# Nanobody substitutions against a Prevotella YD repeat-containing protein

The target is a YD repeat-containing protein from Prevotella sp. ne3005.

Target sequence: MEMKKVFMTWVLLAVVGSGMAQKKYHDMEVNEVKGPVKSVTMKNWGKPIVTYISPEGKMECEKMSDAVYDENGYLQSIVTQIGGKRTITHTTFIWENGRVKTQIATRKNKKVITNNVYDDRGILVRQIIETDGNEVTYDFYDIQLDDHGNWTSRKTKVAGIEIIYPRTIQYY

Starting nanobody, numbered sequentially like the target: QVQLQESGGGLVQAGGSLRLSCAASGSDYEPIAMGWYRQAPGKQREFVAISTMPSPRYAGSVKGRFTISRDNAKNTVYLQMNSLEPEDTAVYYCNVVVLDKNYWGQGTQVTVSA

Computed backbone of the complex, before any changes:
Amino acid sequence: MEMKKVFMTWVLLAVVGSGMAQKKYHDMEVNEVKGPVKSVTMKNWGKPIVTYISPEGKMECEKMSDAVYDENGYLQSIVTQIGGKRTITHTTFIWENGRVKTQIATRKNKKVITNNVYDDRGILVRQIIETDGNEVTYDFYDIQLDDHGNWTSRKTKVAGIEIIYPRTIQYY
Amino acid sequence: QVQLQESGGGLVQAGGSLRLSCAASGSDYEPIAMGWYRQAPGKQREFVAISTMPSPRYAGSVKGRFTISRDNAKNTVYLQMNSLEPEDTAVYYCNVVVLDKNYWGQGTQVTVSA
């Protein structure tokens, strides 16, 4: 049921327009990007990792497998293998208002729940991590945006250490 | 619960090399950062190098001479120290960050003689 704001005056045209205006998949939102994004590159321990995003909104990345989507193209779960063969992570996604609200990751019998907080622009500004009855908060600051409103650098501070997250975004 | 096993220190003449190792165990979570600090007698502990996202970082005084690397399969971080100078003499402490907590090794002595 893909009803835009149709309301009796401007209508139910939404479904109509637009199989062309809607993406079949919503992995851009998982990657926190909008607009005509072709790829996102981040470094993982000095090595670049590239996530490609198809015109239909579906991501592909070397270390990701077993993606499961709902009938509306929202990612429900995925498997990742980052940090070597012993670090297989199963992640499930809870969506709210077209954004990822919560990620539940399981690795080696441990569960990590990440709750995402977005500002009024839809930029992720905080993650609240719950694990083993403990709660840790990461606040993002010094968030640099490009001309499409996508972040290209952000920082957090963990245990007195500033961590810098640069990424490069390529557009169609 | 994180335990750190440091090794590789010792006595070396100026211009020489040493390689420090620090193996982390006992954590159910991957470290966010692994690195080294050092403390010379009578001085404050100072940053040396850290392996974290996105790329390693170094103190200016060691850049170009020291290289940090990480073996994720062993949860081990290494510090290759080349072109050692007497000013590098210190106790070197492994630092590992898991979630929001710092963990510290017991320290390993590095002594660089003139």

All structures and binding effects here are computed, and none has been checked by experiment.

## Step 1: P54->V + D100->R

In the binder, P54 of CDR2 rests on target I164 and P166, while D100 of CDR3 lies against target V136. Replacing both seems, in the prediction, to hurt binding badly.

No reliable pose emerges, so there are no new contacts to inspect. Either substitution could be responsible, and the starting design remains the parent sequence.

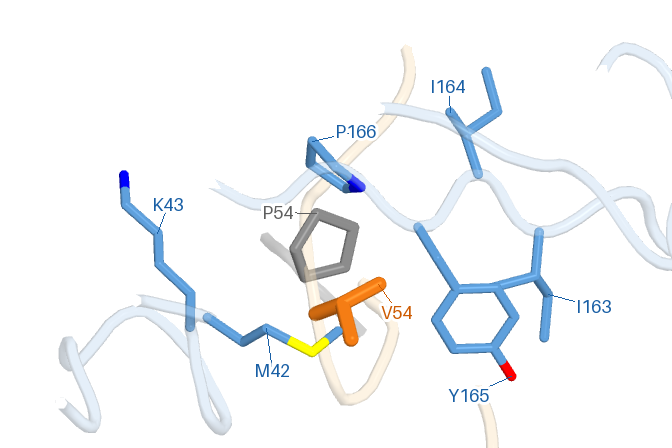
P54->V near target I164, Y165 and P166, with the old side chain gray, the new one orange and target residues blue. Each close-up shows one of several predicted models, with close polar atoms joined by dashes; some don't hold up in repeat predictions, and the text doesn't count them.

## Step 2: Y29->V + P31->R + P54->R + S55->R

In CDR1, Y29 contacts target V112 and T131 and hydrogen-bonds to T131 and D132, while P31 grazes target W45. In CDR2, P54 meets target I164 and P166, and S55 has no stable partner. Predicted recognition of the target is far poorer in this variant than in the parent sequence.

Again the binder cannot be placed with confidence. Losing the tyrosine and adding three positive charges are both plausible costs.

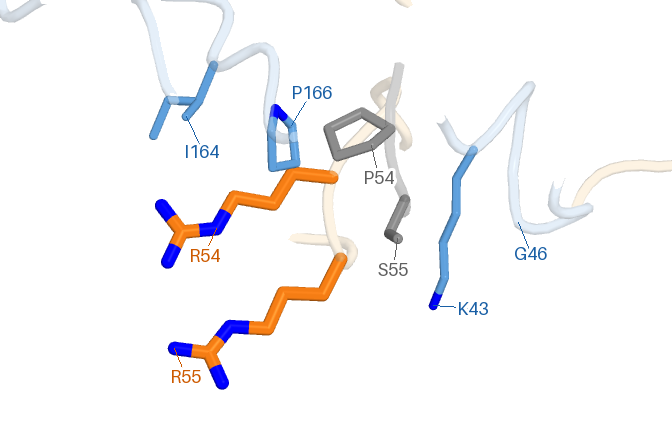
P54->R + S55->R near target K43, G46, I164 and P166.

## Step 3: Y29->F + P54->S

These substitutions remove the hydroxyl from Y29, which bonds to target T131 and D132, and the P54 ring beside target I164 and P166. Binding holds about steady, per the model, and the parent sequence stays.

F29 loses the hydrogen bonds but lies against target K110 and V112. S54 keeps the proline's neighbors and bonds to the target I164 backbone. An aromatic ring at 29 and a small residue at 54 may suffice, although a gain could be masking a loss.

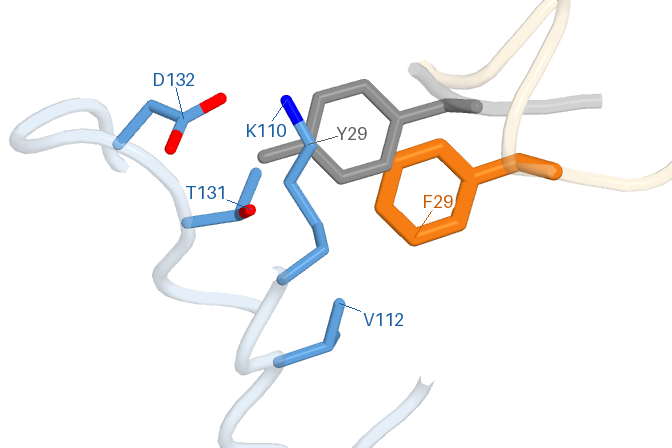
Y29->F among target K110, V112, T131 and D132.

## Step 4: S55->R + R57->I

Binder S55 has no lasting contact, whereas R57, also in CDR2, hydrogen-bonds to the backbone of target E162. The predicted verdict on binding is that it worsens.

Neither new residue finds a steady partner, and binder N102 loses its bond to the target A159 backbone. An isoleucine side chain cannot donate a hydrogen bond, which may explain part of the decline.

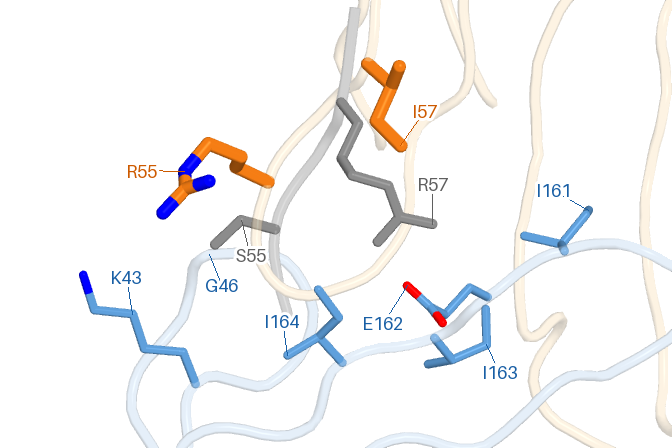
S55->R + R57->I near target K43, G46 and I161 to I164.

## Step 5: I32->L + V97->L

I32 in CDR1 touches target V158 and I163, and V97 in CDR3 touches target A159. The model indicates improved binding, and this variant becomes the parent sequence.

L32 keeps the same partners, while the longer L97 now reaches target V158 and I161. Leucine probably fits this hydrophobic patch more fully, though the credit belongs to the pair.

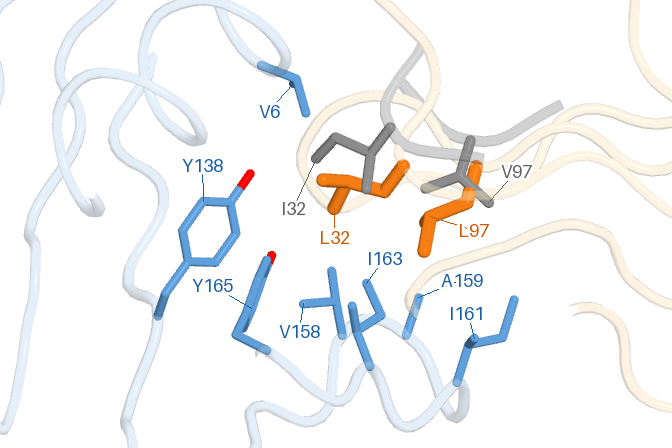
I32->L + V97->L beside target Y138, V158, A159, I161 and I163.

## Step 6: S51->R

S51 in CDR2 only brushes target W45. This substitution is predicted to help binding and is carried forward.

R51 lies against target W45 and hydrogen-bonds to its backbone. Binder M53 gains a backbone-to-backbone bond with W45, T52 meets target I163, and L32 reaches target Y138, although M53 and P54 give up some packing. The likely benefit is a side chain large enough to engage the tryptophan, helping CDR2 settle against that target loop.

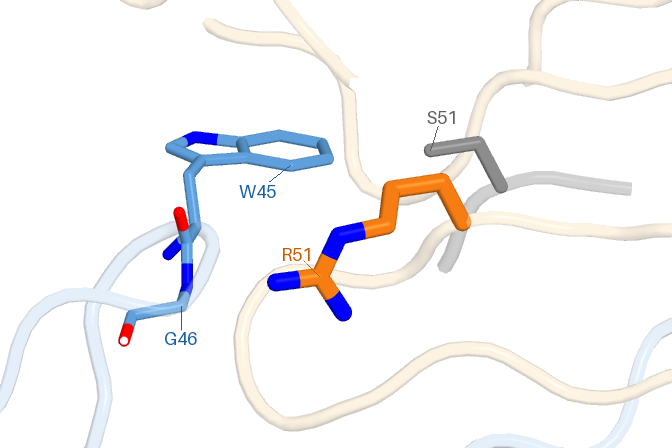
S51->R beside target W45 and G46.

## Step 7: L97->Y + D100->W

In CDR3, L97 sits on target V158 and I161, and D100 on target V136. With aromatics at both positions, predicted recognition is much poorer than in the parent sequence.

W100 spreads over target K4, I129, T131, V136 and Y138, but Y97 touches only target A159. The pose shifts, breaking binder D28's salt bridge to target K110 and Y29's bond to target T131. The large rings seem to win local contact at the expense of the overall fit.

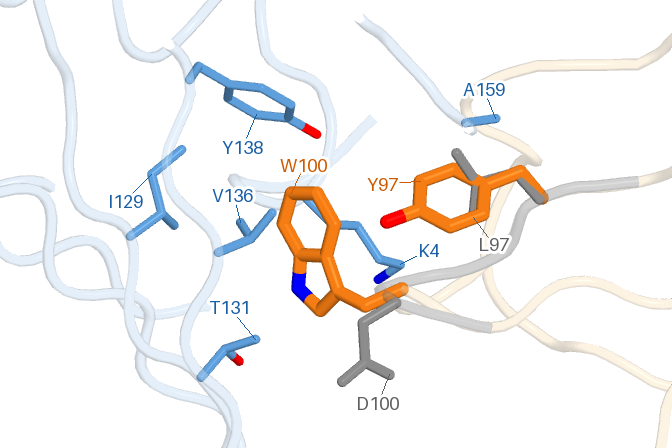
L97->Y + D100->W near target T131, V136, Y138 and A159, with the old binder overlaid on the new pose.

## Step 8: Y29->R + M53->E + P54->L + N102->P

Binder Y29 bonds to target T131 and D132, M53 pairs its backbone with target W45 and G46, P54 contacts target Y165 and P166, and N102 bonds to the target A159 backbone. Modeled binding drops sharply with these substitutions.

No dependable pose results. Several separate contact sites are altered at once, so no single substitution can be blamed.

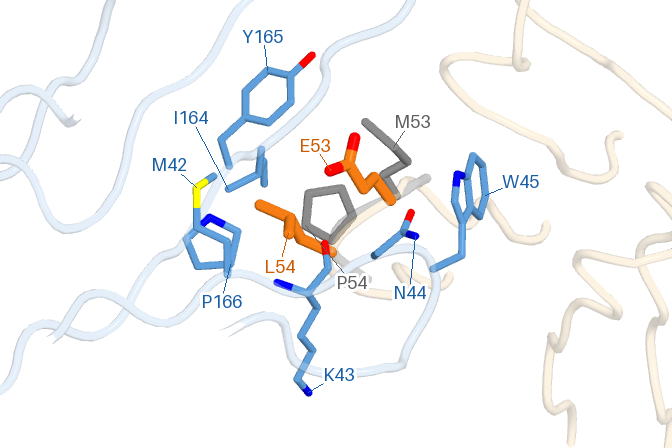
M53->E + P54->L near target K43, N44, W45, Y165 and P166.

## Step 9: P31->I + L32->I + R51->L + R57->N

Binder P31 skims target W45, L32 contacts target Y138, V158 and I163, R51 packs and bonds with target W45, and R57 bonds to the target E162 backbone. The computed verdict is weaker binding.

I31 and I32 make only glancing contacts. L51 still touches target W45 but loses the hydrogen bond, while N57 keeps the E162 bond and meets target I161. The pose moves, and binder L97 leaves target V158. Looser packing on the hydrophobic patch is one possible cause.

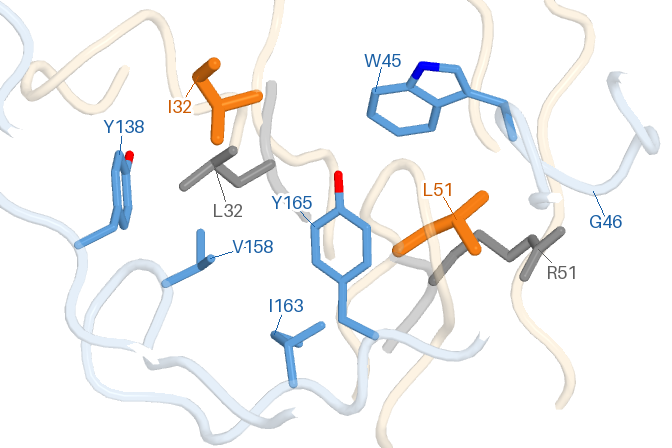
L32->I + R51->L near target W45, Y138, V158 and I163.

## Step 10: D100->F

Binder D100, which touches target V136, is now substituted alone. The model reports severely impaired binding.

F100 contacts target N134 and V136, while binder L32 loses target Y138. These modest changes hardly explain so large an effect, but the result suggests that position 100 disfavors a bulky aromatic, even beside a valine.

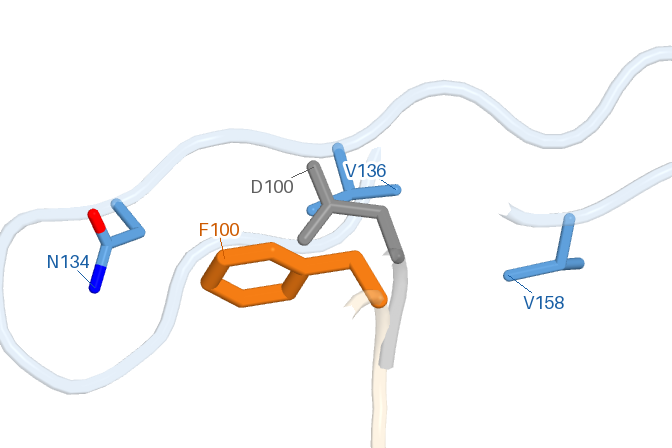
D100->F near target N134, V136 and V158.

## Step 11: R57->E

Binder R57 donates a hydrogen bond to the target E162 backbone. Reversing its charge appears very damaging to predicted binding.

E57 only skims target I161 to I164. The pose shifts, with binder D28 trading its salt bridge from target K110 to K108. Glutamate cannot supply the arginine's hydrogen bond and may also be repelled by target E162.

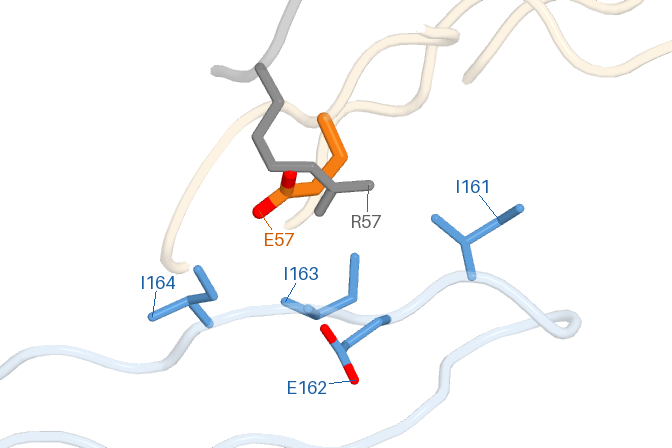
R57->E alongside target I161, E162, I163 and I164.

## Step 12: D100->E + N102->S

In CDR3, D100 touches target V136 and N102 bonds to the target A159 backbone. This variant is expected to recognize the target less well than the parent sequence.

E100 retains the V136 contact, but S102 merely grazes target A159 and I161. Serine may be too short to make the bond, though a cost from the longer glutamate cannot be excluded.

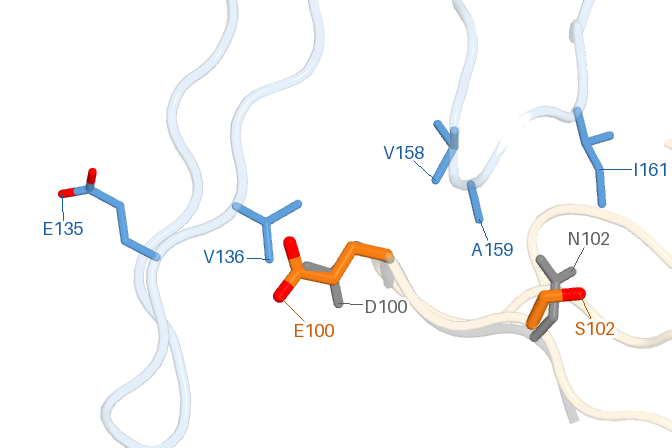
D100->E + N102->S near target V136, A159 and I161.

## Step 13: L32->G

Binder L32 nestles against target Y138, V158 and I163. With glycine in its place, binding falls steeply, per the model.

G32 scarcely reaches target W45 and I163. Removing the side chain probably leaves a gap over the hydrophobic patch and may also loosen CDR1.

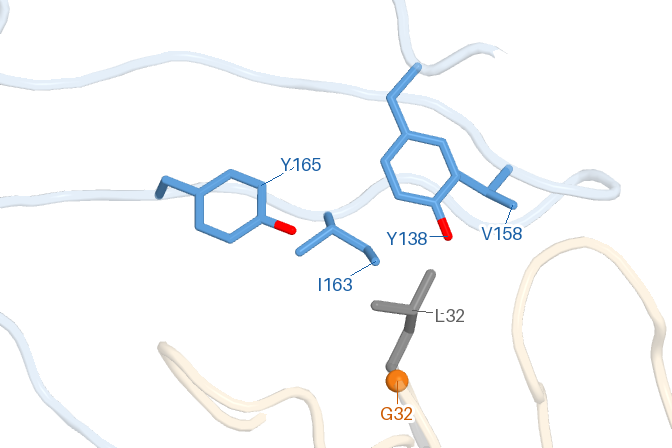
L32->G facing target Y138, V158, I163 and Y165.

## Step 14: D100->N

This substitution neutralizes binder D100, next to target V136, while preserving its size. The predicted verdict is essentially steady binding, and the parent sequence is kept.

N100 makes the same contact. Set beside the phenylalanine result, this suggests that a compact polar side chain matters more here than negative charge.

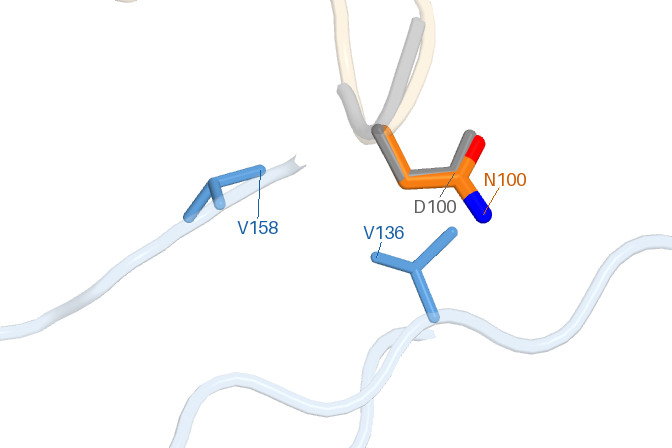
D100->N near target V136 and V158.

## Step 15: L99->S + N102->E

In CDR3, the L99 backbone hydrogen-bonds to target Y138, and N102 bonds to the target A159 backbone. The model points to greatly impaired binding.

S99 bonds to target T131 instead, and E102 has no stable partner. The binder shifts, pulling L32 off target Y138 and V158. Losing both original hydrogen bonds plausibly deprives CDR3 of its anchors.

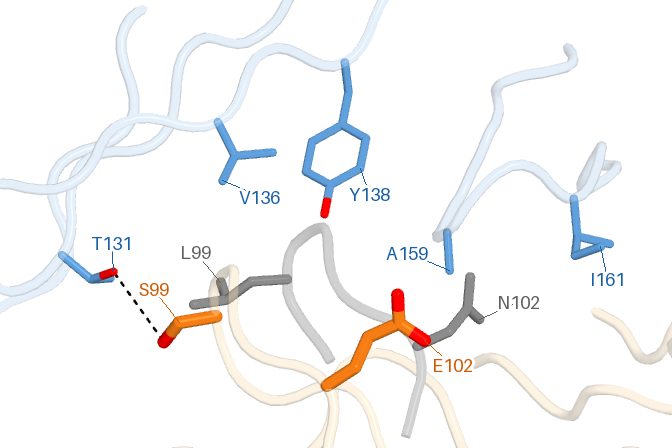
L99->S + N102->E near target T131, Y138 and A159.

## Step 16: P31->I + R51->F + M53->V + P56->I

Binder P31 lightly touches target W45, and R51 packs and bonds with it. M53 contacts target N44 and W45, with backbone bonds to W45 and G46, while P56 in CDR2 has no steady contact. Together the substitutions look helpful to predicted binding, and all four enter the parent sequence.

I31, F51 and V53 all lie against target W45, and V53 keeps the backbone bond to it. I56 finds no partner, but binder S55 now bonds to the target I164 backbone. Meanwhile L32 loses target Y138 and V158, and Y29 its bond to target T131. Hydrophobic packing around the tryptophan may outweigh these losses, though no substitution is isolated.

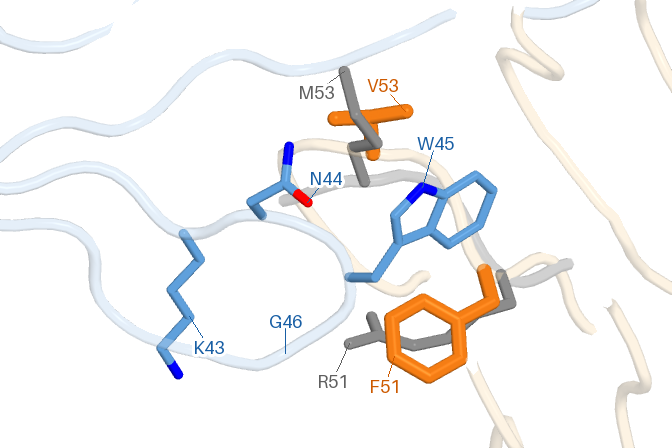
R51->F + M53->V beside target N44, W45 and G46.

## Step 17: R57->K + L97->F

Binder R57 lies along target E162 and I164, bonding to the E162 backbone, and L97 contacts target V158 and I161. Predicted recognition is poorer than in the parent sequence.

K57 keeps the bond but packs against target I161 instead. F97 touches target V158 and A159, and binder N102 loses its bond to A159. The ring may crowd that spot, or lysine may fit less well than arginine.

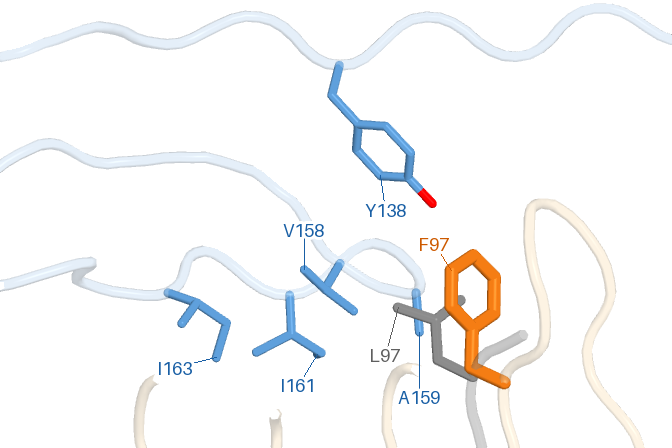
L97->F among target V158, A159, I161 and I163.

## Step 18: P54->A

Binder P54 now rests on target I163 and Y165. With alanine there, binding stays about level, per the model, so the parent sequence is retained.

A54 touches only target Y165, and binder V53, S55 and R57 each lose some packing. As with serine earlier, a small residue appears tolerable here.

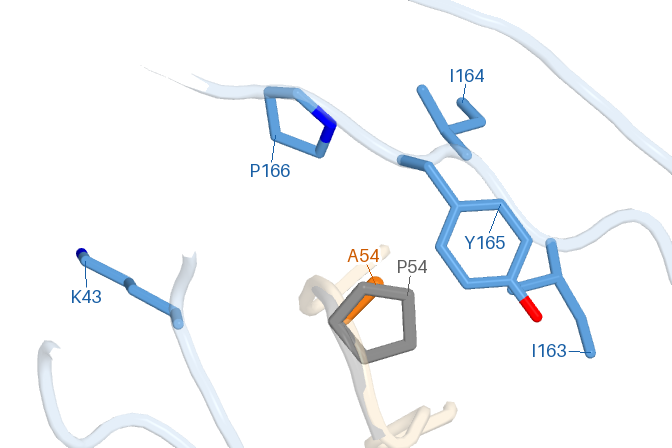
P54->A near target I163, I164, Y165 and P166.

## The resulting design

The best design comes from step 16 and carries P31->I + I32->L + S51->F + M53->V + P56->I + V97->L relative to the start. Its predicted binding is far better than the starting design's, and its interface is modeled with confidence.

Final sequence: QVQLQESGGGLVQAGGSLRLSCAASGSDYEILAMGWYRQAPGKQREFVAIFTVPSIRYAGSVKGRFTISRDNAKNTVYLQMNSLEPEDTAVYYCNVLVLDKNYWGQGTQVTVSA

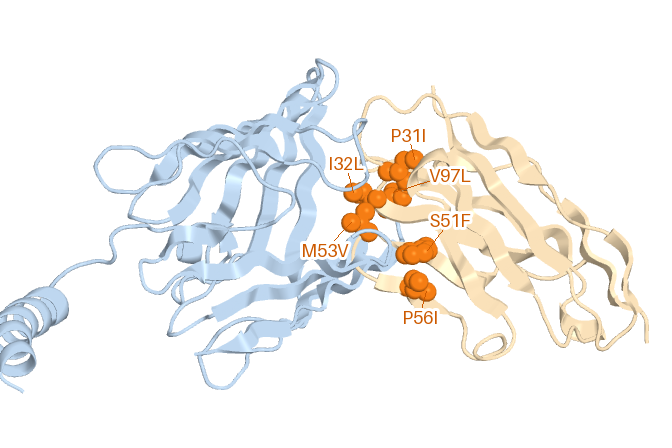
The final complex, with the target pale blue, the binder pale orange and side chains that differ from the start as orange spheres.

## What this target wants from a binder

The predictions favor surrounding target W45 with a large side chain at binder position 51, supported by hydrophobic residues at 31 and 53. Near target V158, I161 and I163, they favor leucines at binder 32 and 97. Glycine at 32 is costly, and both variants with an aromatic at 97 fare worse.

They also favor keeping the hydrogen bonds from binder R57 to target E162, L99 to target Y138, and N102 to target A159, along with an aromatic at binder 29 near target K110 and V112. Most of this evidence comes from combined substitutions.

Binder position 54 seems to suit proline, serine or alanine, and position 100 aspartate or asparagine. The clearest things to avoid are glutamate at 57, a bulky aromatic at 100, and substitutions that gain local contacts while displacing the rest of the interface.